# Single substitutions in a nanobody directed at a Massilia TetR family regulator

A helical surface crowded with charged side chains poses a chemical problem for a binder: polar groups that lose water on contact need new partners, while the nonpolar patches between them need close cover. The site considered here, on a TetR family transcriptional regulator from Massilia, is such a surface, with many carboxylates interspersed with arginines. The binder is a nanobody (VHH) of 113 residues. All structures and binding outcomes described here are computed, and none is measured.

Target sequence: AAPRPLMGRFVQQSLLDAAEQLFVEQGVSRTTLQHIATAAGVTRGAIYWHFDDKGALFNAMMDRATLPFECALCVMEQANVSDPLHDVRDFMLEIFRVTEQEPGPRRVFEIASLKVEFVDELDAVRERRSQSQQEWMMHVEGRIRLGLESGQVRAGVNPRTIALGLWATMDGMIRNWMFEPKAFGLMETGMHVIDTLLDGIRARPIA

Starting nanobody sequence: EVQLVESGGGVVQPGGSLRLSCVASRIDVELTSMAWYRQTPGNQRDWLATIYDSGSTFYADSVKGRFTVSRDNAKNTVYLQMNSLRPEDTALYYCRDRDRGYWGQGTLVTVSS

Predicted complex (target, then binder):
Amino acid sequence: AAPRPLMGRFVQQSLLDAAEQLFVEQGVSRTTLQHIATAAGVTRGAIYWHFDDKGALFNAMMDRATLPFECALCVMEQANVSDPLHDVRDFMLEIFRVTEQEPGPRRVFEIASLKVEFVDELDAVRERRSQSQQEWMMHVEGRIRLGLESGQVRAGVNPRTIALGLWATMDGMIRNWMFEPKAFGLMETGMHVIDTLLDGIRARPIA
Amino acid sequence: EVQLVESGGGVVQPGGSLRLSCVASRIDVELTSMAWYRQTPGNQRDWLATIYDSGSTFYADSVKGRFTVSRDNAKNTVYLQMNSLRPEDTALYYCRDRDRGYWGQGTLVTVSS
């Protein structure tokens, strides 16, 4: 039977903690809800009360790990927008910082990047990833549009194309860093790459 | 299984307000990330707002300042308060369980003079 809401939150968090540990150790495909329930010290019935399947649990795990980015975005969006490209820069650097320096989010992003096989049973995971990319791109695209309107971004720039390029760059840098973290500093290298891309779209003074 | 039932749609004049409701069954909205989307014919569903299980809220730029997402955990219901409505807000509005991927059947909002 399902516990009261406060007890339900405690059990849910314990299940997510156990899942993160098992997913890192043996991958998503080889980990079952029963494995997670056993590791968390709860019954099979209890875990199925919280999550229909492994994909739902994975998505809850991802939501927990990405909350710092959403908080950082919220703070940046409340600020007076005088340099929208700087806003994009700071947001992307915060993603790199959290990934490199925050153990919880780092672990979850490692699982998402390296330990997930997209098969039919993980359709909800694929859909959440697609929606998260769309939401991220919408925020970045919006900032680039503000830069066009203010003249800070050079005329002719396609905001959606640039947002897609920035997403792909960020995603690729994180994946490569996860594969071999000692090969480069994610924040340091990321800053240089992002600054180069953003400098490439800034309006130039008339010669 | 999980069912999401939207209600509160209708016809409203420009500048008006509506409050949409999404009643959930088989899940606890307090423990679930929930979102609102809308769709016009022939287009993809557009994300509008998310409320995380933590209570944190986030909005698409097109609705920020006009729409507010909230929840009542005792009623297992998520709301979308829509103010300063415009003709371009006319759409079918959907509630979504972000964790499991379930959609409601939608509620129609028409903004016309």

Numbering is sequential along each chain and follows no antibody scheme. In the starting model, the nanobody's first binding loop, CDR1, lies against target G8, R9 and Q12 and reaches target D63. CDR2 follows the target helix from D63 to C74, while CDR3 meets both the target stretch from H50 to D63 and the helix from E127 to E135. Each round tests one substitution in the baseline, meaning the best design so far.

1. The predicted effect of L to G at position 31 on binding is negative. In the baseline, this CDR1 leucine rests against target G8 and R9 and makes a backbone hydrogen bond to target Q12. The variant cannot be placed reliably on the target. Glycine removes the nonpolar side chain and frees the backbone, either of which could loosen the loop's hold. L31 is retained.

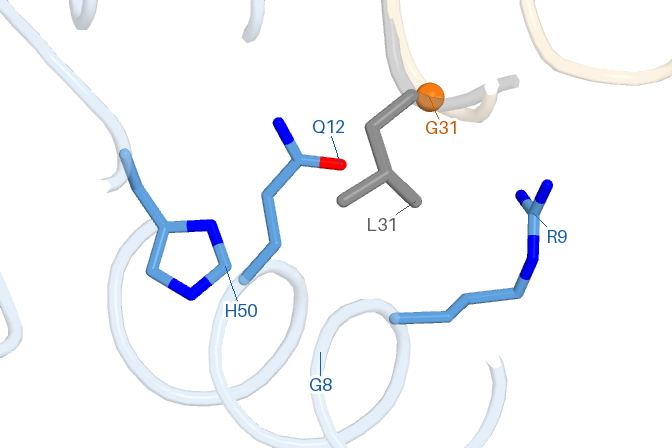
L to G at position 31, laid onto the earlier pose, with the old side chain gray, the new residue orange and target G8, R9, Q12 and H50 blue. These views use one predicted model apiece and draw its polar contacts as dashes; the text goes by what most predictions agree on, which may be fewer bonds.

2. With Y to E at position 52, the modelled interaction loses strength against the baseline. The CDR2 tyrosine covers target D63, L67 and E70, whereas the variant has no dependable bound arrangement. Trading a broad ring for a carboxylate beside two acidic residues plausibly costs packing and adds repulsion. The tyrosine stays.

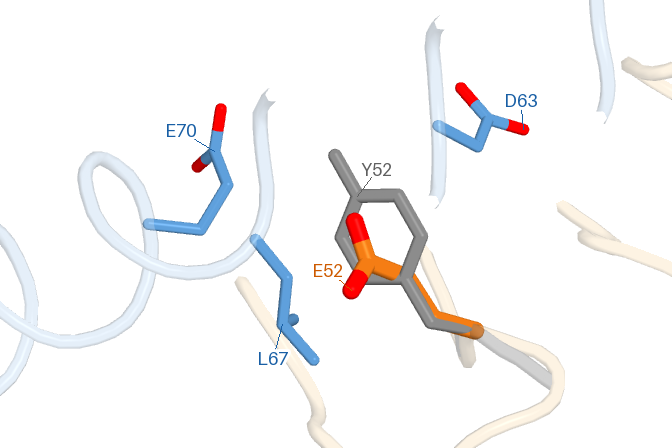
Y to E at position 52, laid onto the earlier pose beside target D63, L67 and E70.

3. The variant carrying D to T at position 53, modelled in complex with the target, appears to be a far stronger binder. The CDR2 aspartate makes a backbone hydrogen bond to target R9, while the threonine only grazes target L67. Elsewhere, binder Y37 gains a hydrogen bond to target Q131, and binder T50 gains bonds to target Q131 and E135. Hydrogen bonds from binder E30, L31 and S33 to target R9, Q12 and D63, respectively, are lost. Since the threonine itself touches so little, the benefit may come from a resettling of the nanobody toward the helix bearing target Q131. This variant becomes the baseline.

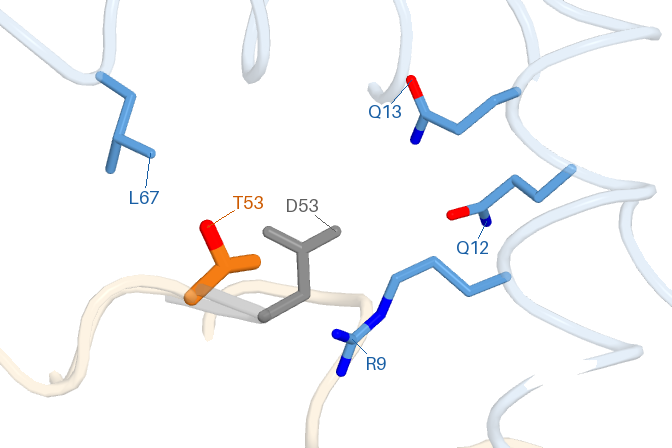
D to T at position 53, with target R9, Q12, Q13 and L67.

4. With S to H at position 33, computed binding comes out far weaker than for the baseline. This CDR1 serine now only brushes target D63, yet the histidine variant yields no trustworthy complex. A residue with little direct contact may still occupy a space too tight for an imidazole ring. S33 is kept.

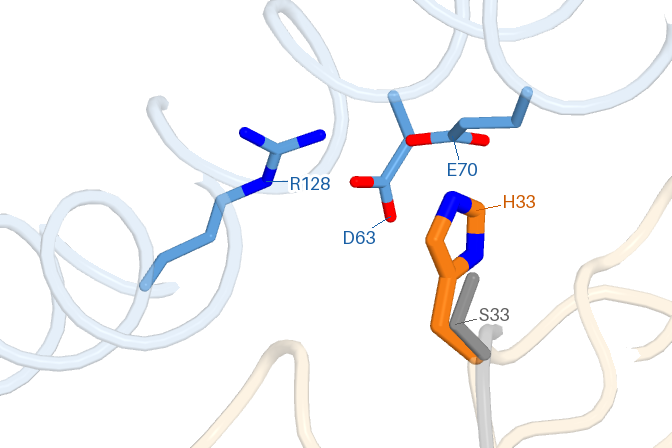
S to H at position 33, superimposed on the earlier pose with target D63, E70 and R128.

5. If D to E at position 28 is introduced, the baseline is predicted to be roughly matched as a binder. The CDR1 aspartate lies just within reach of target P5, and the longer glutamate extends to pack against target R4 and form a salt bridge with it. However, binder E30 loses its salt bridge to target R9, and binder S54 loses its packing on target L67. The gains and losses seem to cancel, and the substitution is not carried forward.

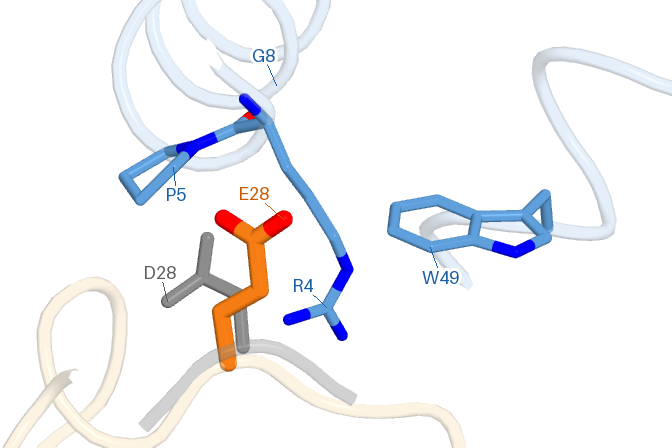
D to E at position 28, with target R4, P5, G8 and W49.

6. The variant with R to K at position 26, assessed against the target, shows essentially no change in predicted affinity. The CDR1 arginine lies against target W49, whereas the lysine keeps the positive charge but makes only marginal contact with target D52. The contact with the tryptophan therefore appears to contribute little. The baseline is unchanged.

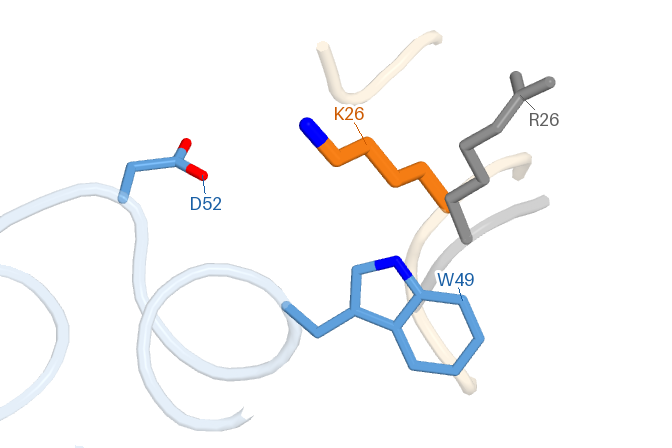
R to K at position 26, with target W49 and D52.

7. The effect of S to L at position 56 on computed binding is positive. The CDR2 serine contacts target C74 alone, while leucine spreads over target E70, C71 and C74. Nearby, binder S54 exchanges packing on target L67 for a hydrogen bond to target E70, and binder R98 loses a salt bridge to that glutamate. The cysteines and the methylene groups of the glutamate offer a fairly nonpolar patch, and covering it probably accounts for the gain. L56 joins T53 in the baseline.

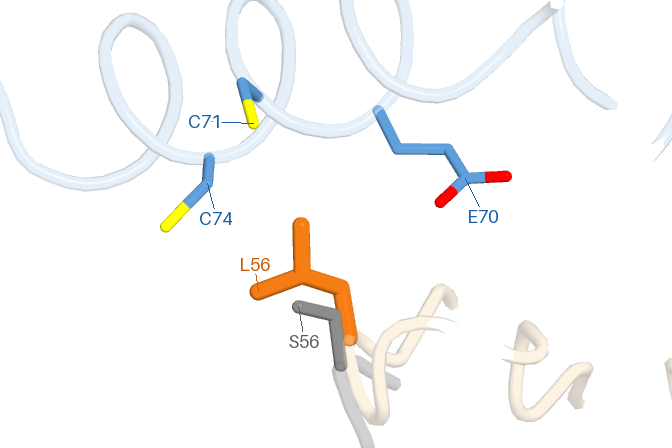
S to L at position 56, with target E70, C71 and C74.

8. With D to S at position 99, the predicted interaction loses much of its strength against the baseline. Both CDR3 residues pack against target N59 and make a backbone hydrogen bond to it. Serine also replaces an unfavorable approach between carboxylates with a hydrogen bond to target D63, so the local contacts do not explain the result. Farther away, binder L31 loses packing on target Q12, binder T50 loses its hydrogen bond to target E135, and binder F58 shifts from target E135 to C74. These changes may outweigh the local relief. The serine is not adopted.

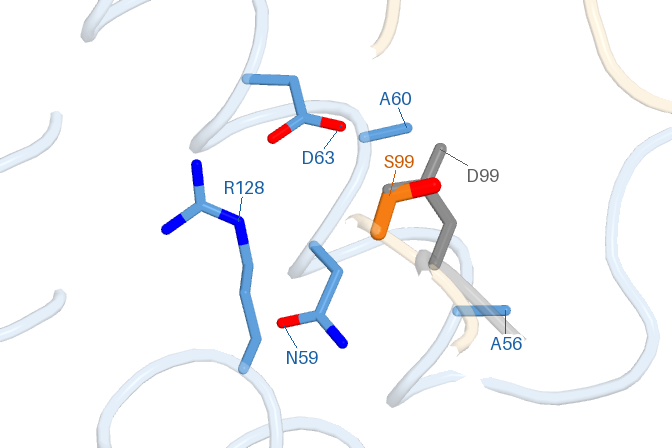
D to S at position 99, with target A56, N59, A60, D63 and R128.

9. Modelled with the target, the variant carrying Y to D at position 52 appears to bind far more weakly. In the current baseline, the tyrosine lies against target E70 and hydrogen-bonds to target E135. No credible placement emerges for the variant. Like glutamate in round 2, aspartate lacks the ring and its hydroxyl and would bring negative charge into an acidic neighborhood. Y52 remains.

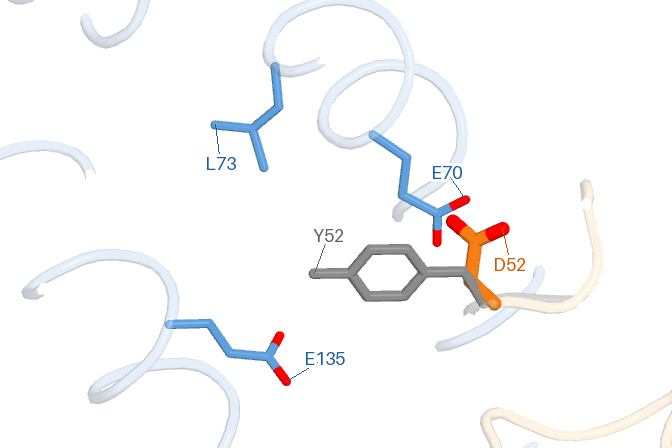
Y to D at position 52, laid onto the earlier pose with target E70, L73 and E135.

10. With Y to K at position 102, modelled binding comes out about equal to the baseline. The CDR3 tyrosine packs against target D52 and hydrogen-bonds to it, while the lysine finds no lasting partner. Binder F58 moves from target E135 to C74, and binder R96 loses packing on target E127. The tyrosine's contacts thus seem dispensable, but lysine offers no advantage and is not carried forward.

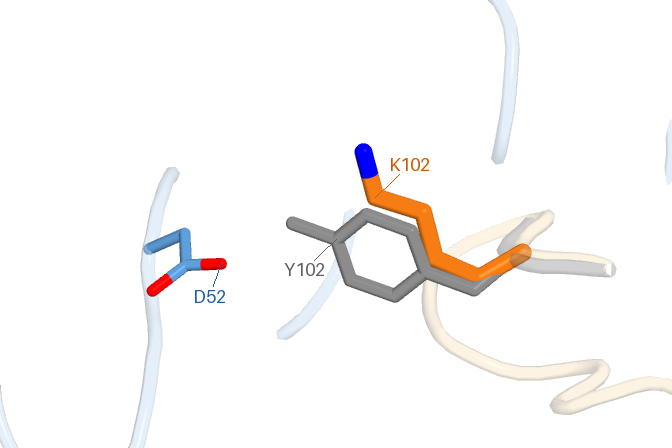
Y to K at position 102, with target D52.

11. If Y to G at position 102 is introduced, the baseline is expected to remain the better binder. Glycine gives up the contacts with target D52 and only skims target E127. Binder R96 again loses packing on target E127, and binder L31 also loses packing on target Q12. Because the lysine variant tolerates losing target D52, the penalty more likely reflects the absence of a side chain, which may make the end of CDR3 too flexible. Y102 is retained.

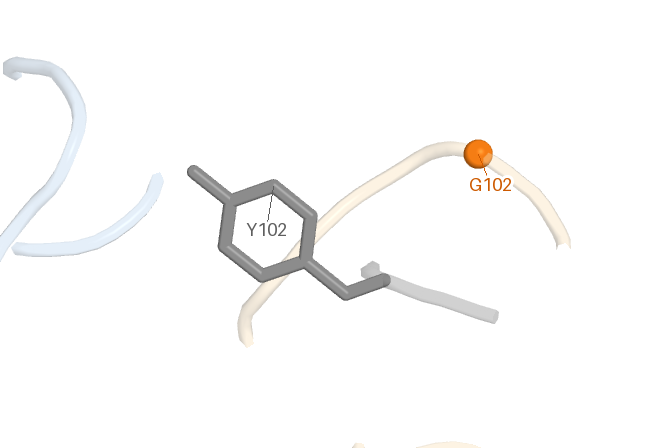
Y to G at position 102, with the earlier binder laid onto the new pose and no target residue near enough to draw.

12. The predicted effect of Y to F at position 52 on binding is strongly negative. Phenylalanine preserves the ring that rests on target E70 and removes only the hydroxyl that bonds to target E135, yet the bound arrangement becomes uncertain. This points to the hydroxyl as an important part of the contact, and suggests that added charge is not the whole explanation for rounds 2 and 9. The baseline keeps its tyrosine.

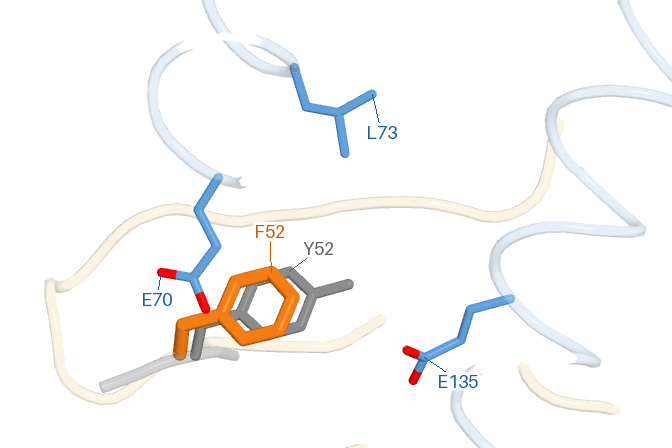
Y to F at position 52, with target E70, L73 and E135.

13. With S to F at position 33, the computed interaction loses a great deal of strength against the baseline. The serine's light contact with target D63 gives way to a complex that cannot be modelled with confidence. As with histidine, a bulky ring probably does not fit so close to the target helix. The substitution is discarded.

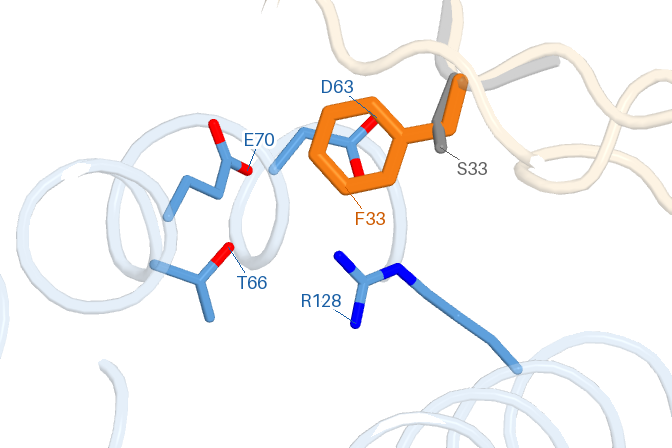
S to F at position 33, superimposed on the earlier pose with target D63, T66, E70 and R128.

14. The variant carrying Y to M at position 59, modelled on the target, seems no different as a binder. The CDR2 tyrosine has no persistent target contact, and methionine only just reaches target H139. Binder W47 gains a hydrogen bond to target E135, while binder F58 and R96 lose packing on target E135 and E127, respectively. The position appears peripheral, and Y59 stays.

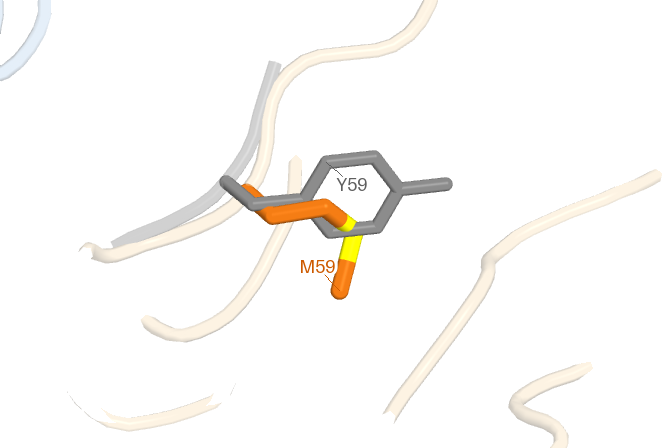
Y to M at position 59, with no target residue near enough to draw.

15. With R to K at position 98, predicted binding comes out far weaker than for the baseline. Although close to the like charge of target R128, this CDR3 arginine hydrogen-bonds to target S132 and forms a salt bridge with target E135. The lysine variant has no well-defined placement. Charge alone seems insufficient, perhaps because the flat guanidinium group can span several partners in a way that a single amino group cannot. R98 is kept.

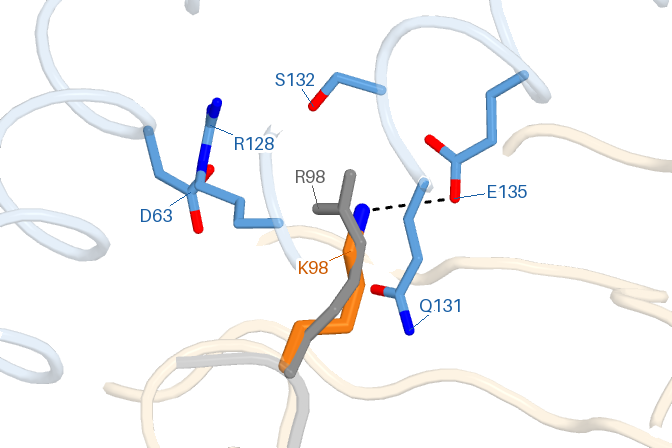
R to K at position 98, with target D63, R128, Q131, S132 and E135.

16. If S to L at position 33 is introduced, the baseline is predicted to be the better binder by a wide margin. Replacing the serine at the edge of target D63 again leaves no reliable complex. Polar, aromatic and aliphatic replacements now share this result, which suggests size as the common cause, although each also removes the serine hydroxyl. S33 remains.

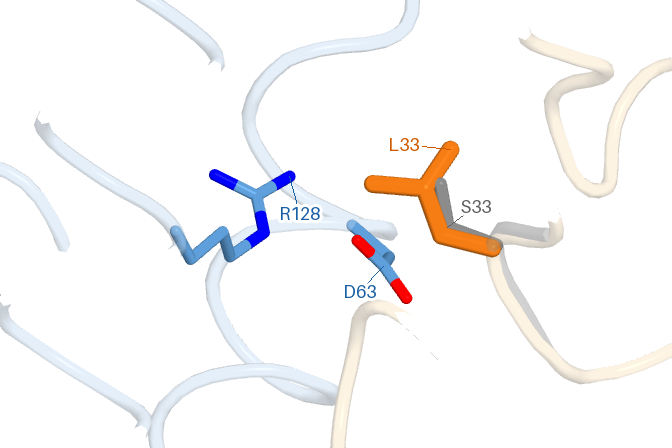
S to L at position 33, laid onto the earlier pose with target D63 and R128.

17. The modelled effect of D to Y at position 99 on binding is positive. Tyrosine keeps the backbone hydrogen bond and packing at target N59, extends over target A60 and D63, and replaces the like-charge approach to that aspartate with a hydrogen bond. Binder L31 and S33 regain their hydrogen bonds to target Q12 and D63, and binder Y52 again rests on target D63. In exchange, binder S54 loses its hydrogen bond to target E70, and target E135 loses the packing of binder F58 and the salt bridge from binder R98. Serine in round 8 also removes the charge and bonds to target D63, so the broader packing of the ring is the likelier source of the gain. Y99 enters the baseline.

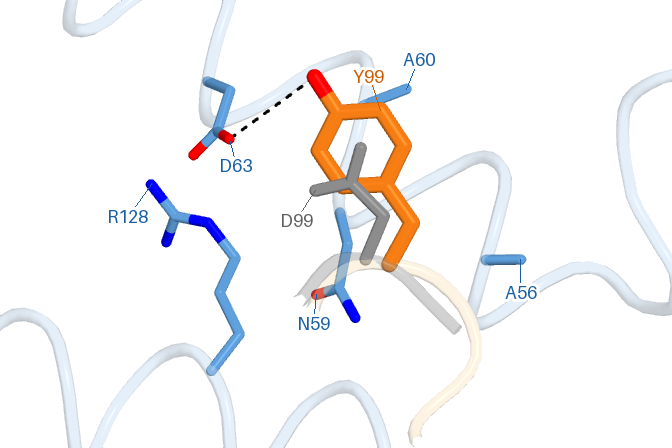
D to Y at position 99, with target A56, N59, A60, D63 and R128.

18. With Y to S at position 52, the predicted interaction weakens sharply against the baseline. The tyrosine now covers target D63 and E70 and hydrogen-bonds to target E135, and the serine variant cannot be positioned with any certainty. Taken with round 12, this suggests that the site needs a hydroxyl held at the far end of a ring, with neither part sufficient alone. Y52 is retained.

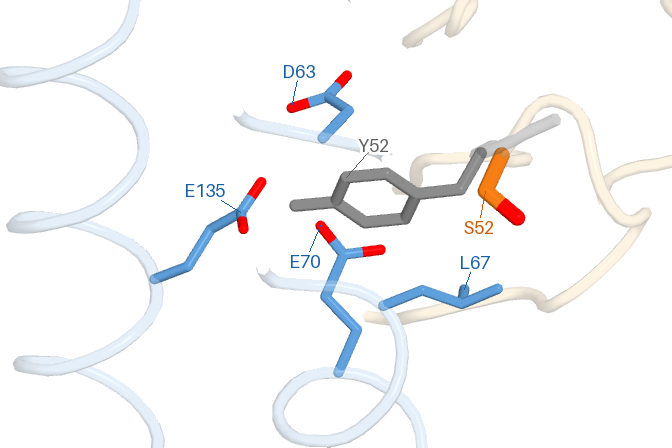
Y to S at position 52, with target D63, L67, E70 and E135.

The best design overall combines D to T at position 53, S to L at position 56 and D to Y at position 99. It is predicted to bind far better than the starting nanobody, and its interface is modelled with confidence.

Final nanobody sequence: EVQLVESGGGVVQPGGSLRLSCVASRIDVELTSMAWYRQTPGNQRDWLATIYTSGLTFYADSVKGRFTVSRDNAKNTVYLQMNSLRPEDTALYYCRDRYRGYWGQGTLVTVSS

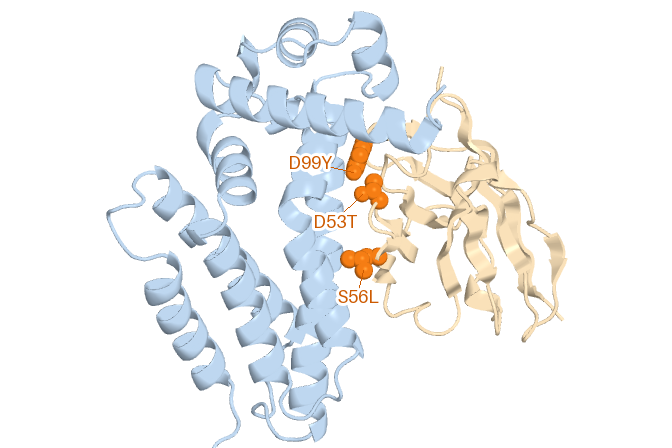
The whole final complex, with the target pale blue, the binder pale orange and the side chains that differ from the start as orange spheres.

The predictions favor a binder that meets the target's acidic D63, E70 and E135 with side chains able both to cover surface and to donate hydrogen bonds. In the final model, binder Y52 contacts all of these, binder Y99 lies over target N59, A60 and D63, and binder R98 pairs with target D63 while bonding to target S132. A small serine is favored at binder position 33, also bonded to target D63, along with a nonpolar leucine at 56 over target C71 and C74. Threonine is preferred to aspartate at 53, apparently for indirect reasons. Binder L31 supplies packing against target G8 and R9, and framework Y37 and W47 support the contact around target Q131, although these two are not tested by substitution.

The predictions disfavor larger residues at binder position 33, glycine at 31 or 102, serine at 99, lysine at 98 and every replacement tried at 52, even phenylalanine. They tolerate lysine at 26 or 102, glutamate at 28 and methionine at 59, without benefit. Modelled binding is thus fairly forgiving at the rim of this site, whereas at its acidic center it depends on side-chain shape and donor placement as well as on charge.